Researcher: The target is ribosome-recycling factor from a Bacteroidota bacterium, possibly just one domain of it.
Target sequence: MIRLFLPPLTEERRKELVKKCQGEGEHSKIAIRNIRRDAIEHIKKLQKNGLSEDAAKDAEADMQQITDKFTAQVEKHLDAKEKEIMSV
Starting binder sequence: SAELILEIAKLFLKINLIILKILAIAAPGAFEARLPEVRRELRKLFRRAREGEDEDEEEVRRRIEEIKKEMREELKKIREEAEREARRRR

Modelled complex:
């Protein structure tokens, strides 16, 4: 609510906020990669302990699909936020 | 931002539910060891989301409760499936 009554942002301030937004995006993408990597490592350990190759393959495919979906959602959110900052 | 952190928490939960489902059937001891670790990591993410400066606290709490509800519901399904599989092998 306070933002609705703030003075217009300068061009320099807008660029600063966009850069901060892009940094948040990079941190989120790194977190997503780490989550997927750790999960895939778990699947490989399970294969060594008897999980079938087909079950592991299915689990890895499901994880990749979920990861792709959430990466796209992060990118969409950041694009919307960046456009909101640059409006006006 | 809290919204991005909560999206990461949802991803983390969904990914780890796949692992927990496998463990509940194939290695019940590993399931019981892994579950507290998943809960601990989610608590860290929820704390970070609540510490956000420019977020609606009520909405963040609502989003957190939705994630917790999903976890409870999915864990119930996983345990029921594991019990069915144990009966089939007896």
């Amino acid at each position: 609510m306070i933002r609705l009554f703030l003075p217009p942002l300068t061009e320099e301030r807008r660029k600063e906020l966009v850069k901060k937004c892009q940094g948040e995006g990079e941190h989120s993408k790194i977190a997503i990669r780490n989550i997927r990597r750790d999960a895939i490592e778990h699947i490989k350990k399970l294969q060594k302990n008897g999980l079938s190759e087909d079950a592991a393959k299915d689990a890895e495919a499901d994880m990749q699909q979920i990861t792709d979906k959430f990466t796209a959602q992060v990118e969409k959110h950041l694009d919307a936020k960046e456009k909101e900052i640059m409006s006006v | 931002s809290a919204e991005l952190i909560l999206e990461i928490a949802k991803l983390f939960l969904k990914i780890n539910l796949i692992i927990l489902k496998i463990l509940a059937i194939a290695a019940p001891g590993a399931f019981e060891a892994r579950l507290p670790e998943v809960r601990r990591e989610l608590r860290k993410l929820f704390r970070r989301a609540r510490e956000g400066e420019d977020e609606d606290e009520e909405e963040v709490r609502r989003r957190i409760e939705e994630i917790k509800k999903e976890m409870r519901e999915e864990l119930k399904k996983i345990r029921e499936e594991a019990e069915r599989e144990a009966r089939r092998r007896r």
All the structures here are computed, and every verdict on binding is a prediction scored from a modelled interface, not a measurement.

Researcher: Take the binder's first helix. How does predicted binding shift, if at all, with tyrosine in place of Ile15?

Modeller: It is predicted to shift downward, so the starting design remains the parent sequence. There, the binder's Ile15 sits against Ile35, Met63 and Ile66 of the target, an oily patch. With the swap, the model settles on no placement it can trust, so no new contacts can be read. A likely reason is that tyrosine is bulkier and carries a polar hydroxyl, which suits this patch less well.

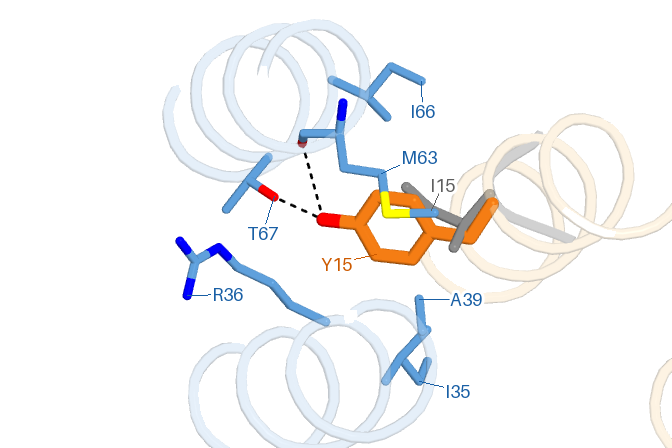
Tyrosine in place of the binder's Ile15, with the old side chain in gray, the new one in orange and target residues Ile35, Met63 and Ile66 among those in blue. Throughout, dashed lines are the polar contacts of just the one model drawn; a bond that most other predictions lack is treated as absent in the text.

Researcher: Near the start of that helix, could arginine in place of Leu4 cost the binder some of its grip on the target?

Modeller: Yes, the grip is predicted to loosen, and the parent sequence stays as it is. The binder's Leu4 touches the target's Glu24, Val74 and His77. The mutant gives no reliable pose, so whether arginine reaches any of them is unknown. Perhaps a charged side chain is a poor substitute for an oily one beside Val74, even with the acidic Glu24 nearby.

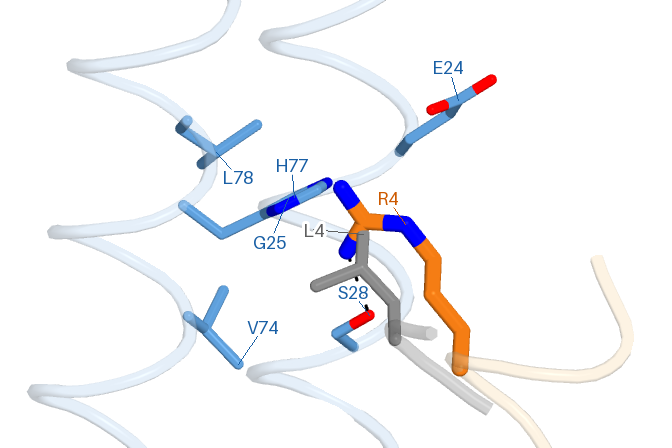
Arginine in place of the binder's Leu4, shown with target residues Glu24, Val74 and His77.

Researcher: Is the mutant with serine in place of Ile18 worse at binding the target than the parent sequence?

Modeller: Yes, it is predicted to be much worse, and the swap is dropped. In the parent sequence, the binder's Ile18 rests on the target's Met63. The serine mutant has no dependable modelled interface to compare. Serine is small and polar, so it probably offers Met63 too little oily surface.

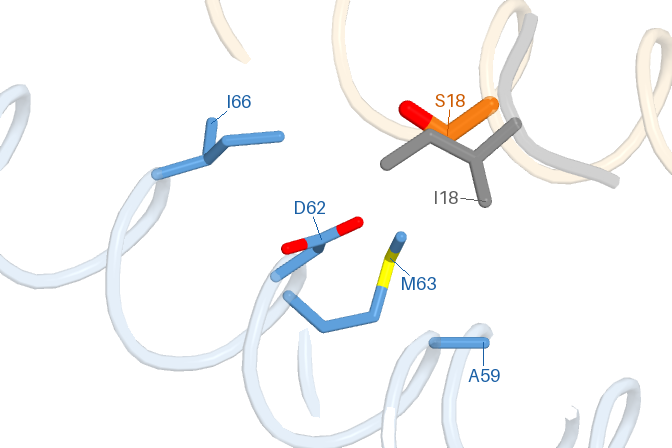
Serine in place of the binder's Ile18, shown with target residues Ala59, Asp62 and Met63.

Researcher: Back at the start of the helix, would arginine in place of Glu3 make the binder better?

Modeller: Probably, yes: predicted binding improves, and Arg3 is carried forward in the new parent sequence. The contact list hardly explains it. Glu3 lies against the target's His77, and so does Arg3. The swap turns a negative charge into a positive one, which may matter, but the contacts alone don't show how.

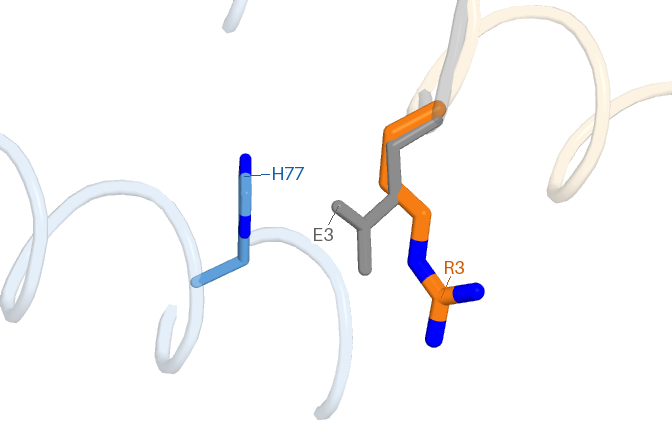
Arginine in place of the binder's Glu3, shown with target residue His77.

Researcher: Now the far end of the same helix. Does arginine in place of Ala26 hurt the binder's binding?

Modeller: No, it is predicted to help, and the parent sequence now carries both Arg3 and Arg26. The binder's Ala26 makes no lasting contact with the target. Arg26 lies against Leu51, in a target loop. The simplest inference is size: a long side chain can span a gap that alanine's single methyl group cannot.

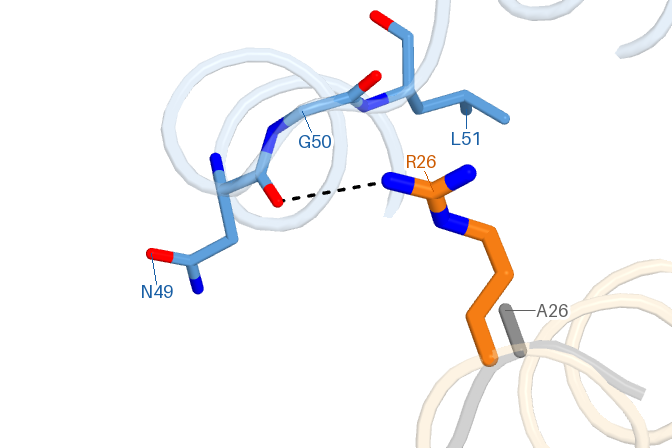
Arginine in place of the binder's Ala26, shown with target residues Asn49, Gly50 and Leu51.

Researcher: With Arg26 present, what about undoing the earlier change, with glutamate in place of Arg3? Does the model show a tighter or looser complex?

Modeller: Neither; the predicted strength is about the same, and Arg3 stays in the parent sequence. Arg3 rests against the target's His77. Glu3 does too, and adds a hydrogen bond to it. That extra bond brings no predicted gain. The benefit of arginine seen earlier doesn't reappear here, so the preference at position 3 may be weak or depend on the rest of the sequence.

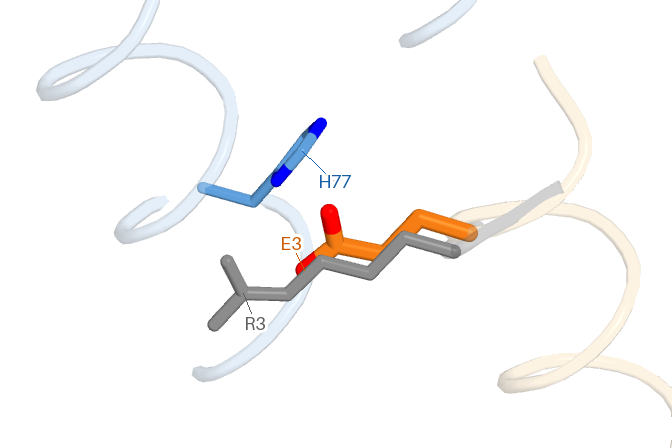
Glutamate in place of the binder's Arg3, shown with target residue His77.

Researcher: Position 15 again. How does binding shift, if at all, with tryptophan in place of Ile15?

Modeller: It is predicted to shift sharply downward, so Ile15 is kept. That side chain still meets Ile35, Met63 and Ile66 of the target, while the tryptophan mutant yields no trustworthy pose. Tryptophan is largely oily, so polarity alone is an unlikely culprit. Its bulk is the more plausible one, which also fits the tyrosine result.

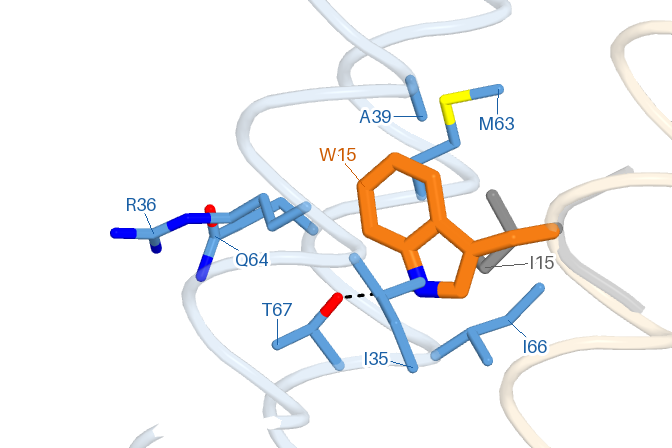
Tryptophan in place of the binder's Ile15, shown with target residues Ile35, Met63 and Ile66.

Researcher: Could glutamate in place of Arg26 cost the binder some of its grip?

Modeller: Yes, the grip is predicted to loosen, and Arg26 stays. Arg26 touches the target's Leu51; Glu26 makes no steady contact with the target at all. Glutamate is shorter and oppositely charged, and either difference could account for the loss.

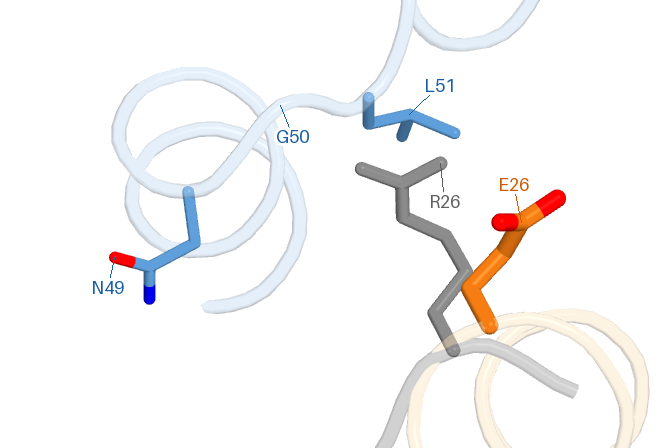
Glutamate in place of the binder's Arg26, shown with target residues Asn49, Gly50 and Leu51.

Researcher: Is the mutant with leucine in place of Ile15 worse at binding the target than the parent sequence?

Modeller: No, it is predicted to be better, and Leu15 joins Arg3 and Arg26 in the parent sequence. Ile15 meets the target's Ile35, Met63 and Ile66. Leu15 keeps all three and also reaches Arg36 and Ala39. Leucine is as oily as isoleucine and has the same number of atoms, so the likely advantage is its different branching, which spreads the contact more widely.

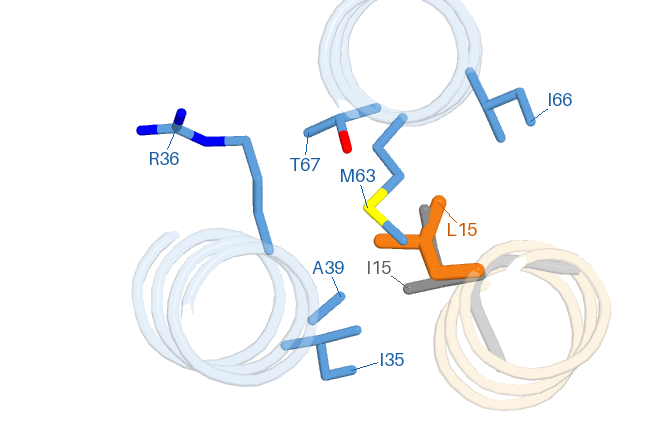
Leucine in place of the binder's Ile15, shown with target residues Ile35, Arg36, Ala39, Met63 and Ile66.

Researcher: Would isoleucine in place of Glu7 make the binder better?

Modeller: Probably not; predicted binding looks about unchanged, and Glu7 remains. Glu7 has only slight contact with the target's Phe70, Gln73 and Val74. Ile7 sits more firmly against Phe70 and Gln73 but no longer meets Val74. The closer contact doesn't turn into a predicted gain, and the contacts don't say why.

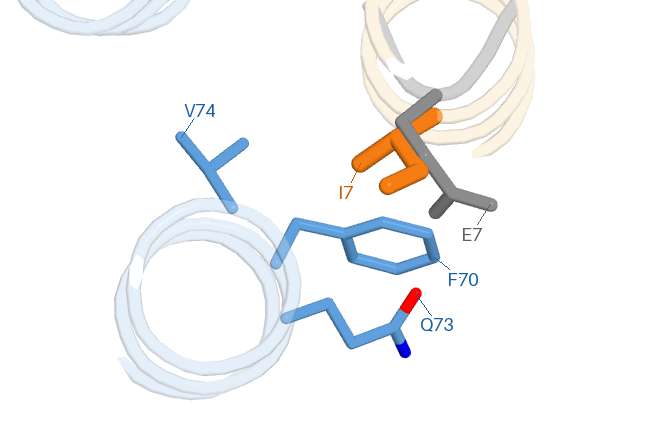
Isoleucine in place of the binder's Glu7, shown with target residues Phe70, Gln73 and Val74.

Researcher: Does glutamate in place of Lys14 hurt the binder's binding?

Modeller: Yes, it is predicted to hurt binding badly, and Lys14 is retained. The binder's Lys14 lies along Ile66 and Phe70 of the target. The glutamate mutant has no pose firm enough to read. Lysine has a longer oily stretch before its charge than glutamate does, which probably suits these two residues better. The reversed charge may matter as well.

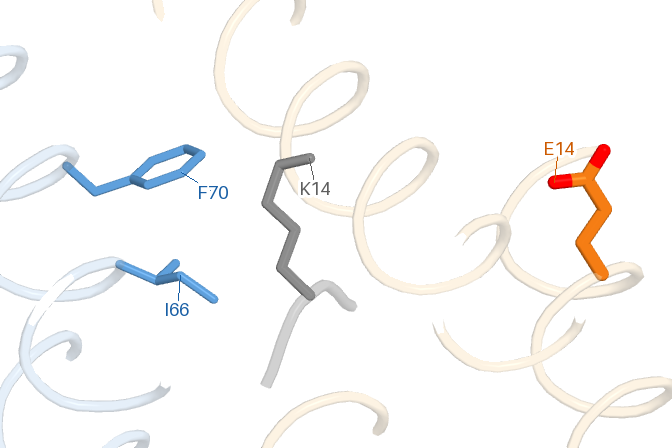
Glutamate in place of the binder's Lys14, laid onto the earlier design's pose, with target residues Ile66 and Phe70.

Researcher: And a gentler change at position 18, valine in place of Ile18: does it tighten or loosen the modelled complex?

Modeller: It loosens the complex, by prediction, so Ile18 stays. In the current parent sequence, Ile18 touches the target's Ala59, Asp62 and Met63. Val18 keeps Ala59 and Met63 but loses Asp62. Valine is one carbon shorter, so reduced reach is a reasonable explanation.

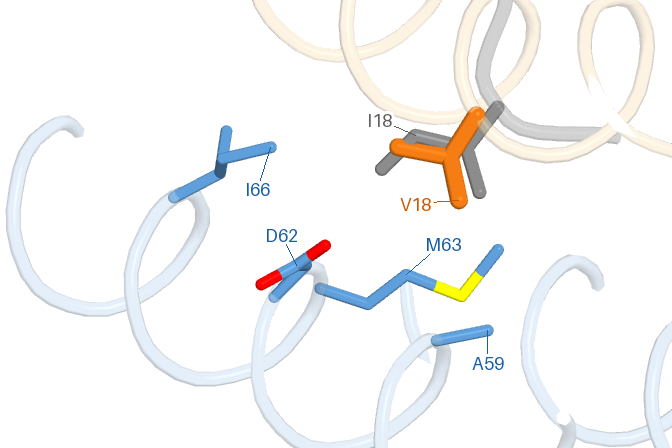
Valine in place of the binder's Ile18, shown with target residues Ala59, Asp62 and Met63.

Researcher: How does binding shift, if at all, with phenylalanine in place of Arg3?

Modeller: It is predicted to shift downward by a large amount, and Arg3 is kept. Phe3 still rests against the target's His77, so the local contact doesn't explain the drop. The losses appear nearby: the backbone of the binder's Ser1 gives up a hydrogen bond to Glu24, and the binder's Ile8 no longer meets Ser28. The bulky ring may disturb how this end of the helix sits.

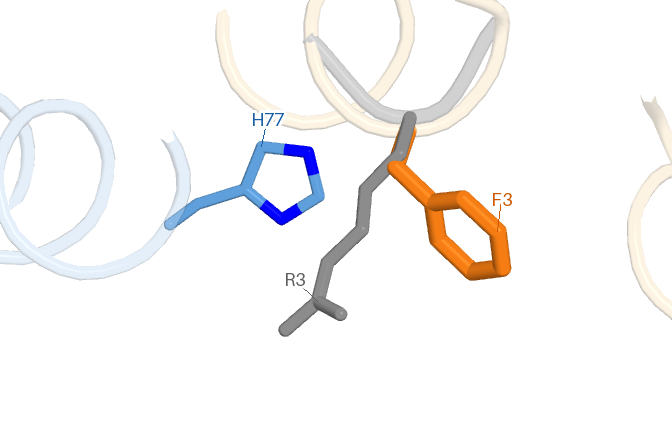
Phenylalanine in place of the binder's Arg3, shown with target residue His77.

Researcher: Could threonine in place of Ile19 cost the binder some of its grip?

Modeller: Yes, a looser grip is predicted, and the parent sequence is unchanged. Ile19 sits firmly against the target's Ala39, His42 and Met63. Thr19 is near those three, plus Ile43 and Leu46, but only grazes them. Threonine is smaller and more polar than isoleucine, so it probably fills this spot less well.

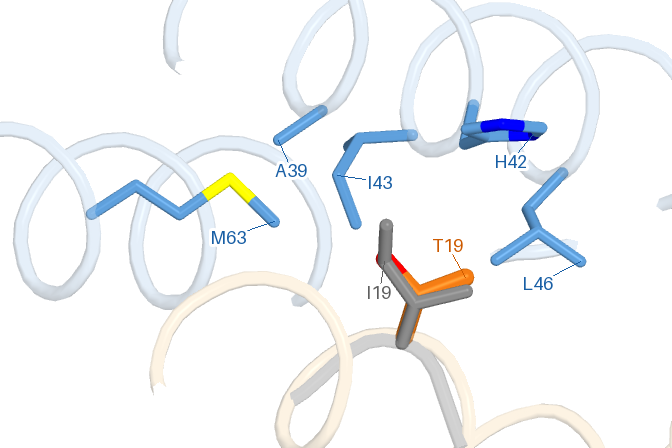
Threonine in place of the binder's Ile19, shown with target residues Ala39, His42, Ile43, Leu46 and Met63.

Researcher: Is the mutant with phenylalanine in place of Ile19 worse at binding than the parent sequence?

Modeller: Yes, it is predicted to be far worse, so Ile19 remains. The parent's contacts with the target's Ala39, His42 and Met63 have no readable counterpart, because the mutant's pose is unreliable. Phenylalanine is oily too, so its larger size is the likelier problem.

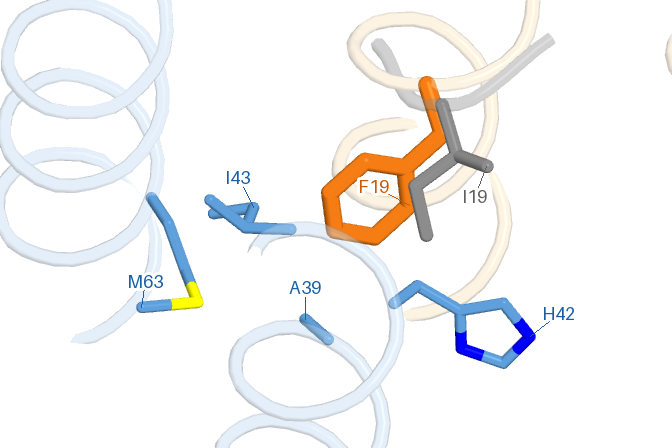
Phenylalanine in place of the binder's Ile19, shown with target residues Ala39, His42 and Met63.

Researcher: Now that position 15 holds leucine, would tyrosine in place of Leu15 make the binder better?

Modeller: Probably not; it looks much worse in the prediction, and Leu15 stays. Leu15 touches Ile35, Arg36, Ala39, Met63 and Ile66 of the target. The tyrosine mutant again lacks a dependable pose. As with the earlier swap from isoleucine, tyrosine's size and hydroxyl are the probable obstacles.

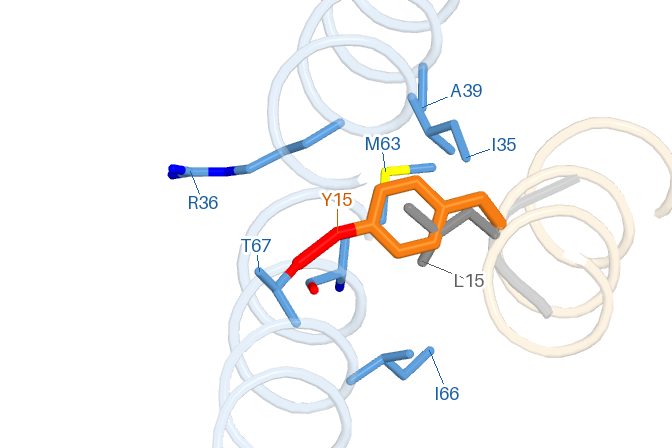
Tyrosine in place of the binder's Leu15, shown with target residues Ile35, Arg36, Ala39, Met63 and Ile66.

Researcher: Does isoleucine in place of Phe12 hurt the binder's binding?

Modeller: Yes, severe harm is predicted, and Phe12 is kept. Phe12 rests on the target's Ile35. In the mutant, the binder takes up a different pose, where Ile12 has only faint contact with Ile66. Isoleucine is oily but smaller and lacks the aromatic ring, so it may not hold the original arrangement in place.

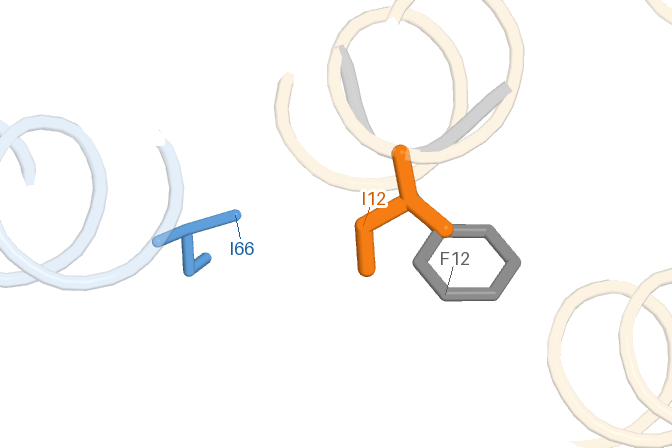
Isoleucine in place of the binder's Phe12, with the old binder laid onto the new pose and target residue Ile66 shown.

Researcher: Does leucine in place of Ile19 tighten or loosen the modelled complex?

Modeller: It is predicted to loosen the complex, so Ile19 stays. Leu19 keeps the target's His42 but loses Ala39 and Met63. Elsewhere, the binder's Arg34 gains a salt bridge with the target's Asp38, which evidently doesn't make up the difference. The two side chains are equally oily, so shape is the likely issue.

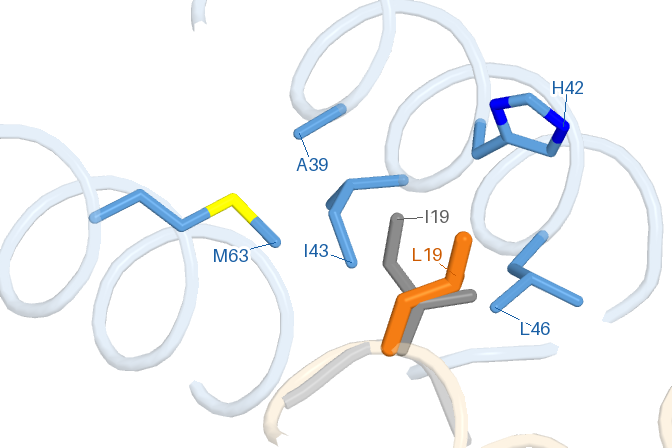
Leucine in place of the binder's Ile19, shown with target residues Ala39, His42, Ile43, Leu46 and Met63.

Researcher: Which sequence stands as the overall best?

Modeller: The parent sequence with Arg3, Leu15 and Arg26, predicted to bind far better than the starting design.
Final binder sequence: SARLILEIAKLFLKLNLIILKILAIRAPGAFEARLPEVRRELRKLFRRAREGEDEDEEEVRRRIEEIKKEMREELKKIREEAEREARRRR

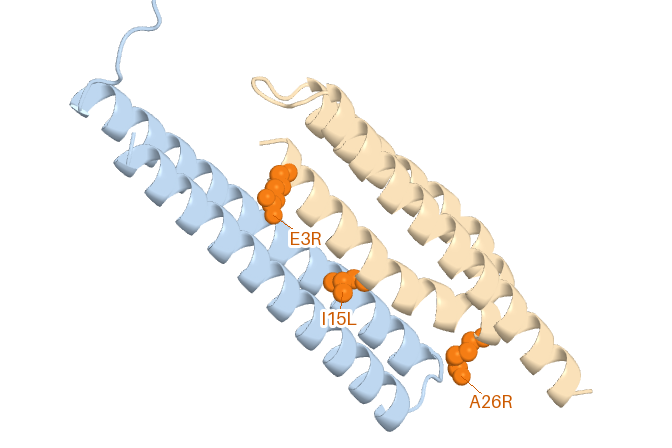
The whole final complex, with the target in pale blue, the binder in pale orange and the side chains that differ from the start as orange spheres.

Researcher: So what does this target want from a binder?

Modeller: The predictions favor a helix with an oily face, finished with well-placed long, positively charged side chains. At the centre, position 15 favors leucine, then isoleucine; tyrosine and tryptophan both fare badly. Position 19 favors isoleucine over leucine, threonine and phenylalanine, so being oily isn't enough: shape counts. Position 18 favors isoleucine over valine and serine, position 12 phenylalanine over isoleucine, and position 4 leucine over arginine.

Around that core, lysine is favored over glutamate at position 14, alongside the target's Ile66 and Phe70. Arginine at position 26 beats both alanine and glutamate; in the final model it touches Leu51 and its side chain hydrogen-bonds to the backbone of Gly50. Position 3 is less certain: arginine beats glutamate in the starting design but only equals it once Arg26 is present, while phenylalanine does poorly. Position 7 accepts glutamate or isoleucine about equally.

What to avoid, then, is extra bulk at 15 and 19, small or polar side chains at 18 and 19, and negative charge at 14 and 26. A new contact is no guarantee either: several mutants here gain one without any predicted improvement.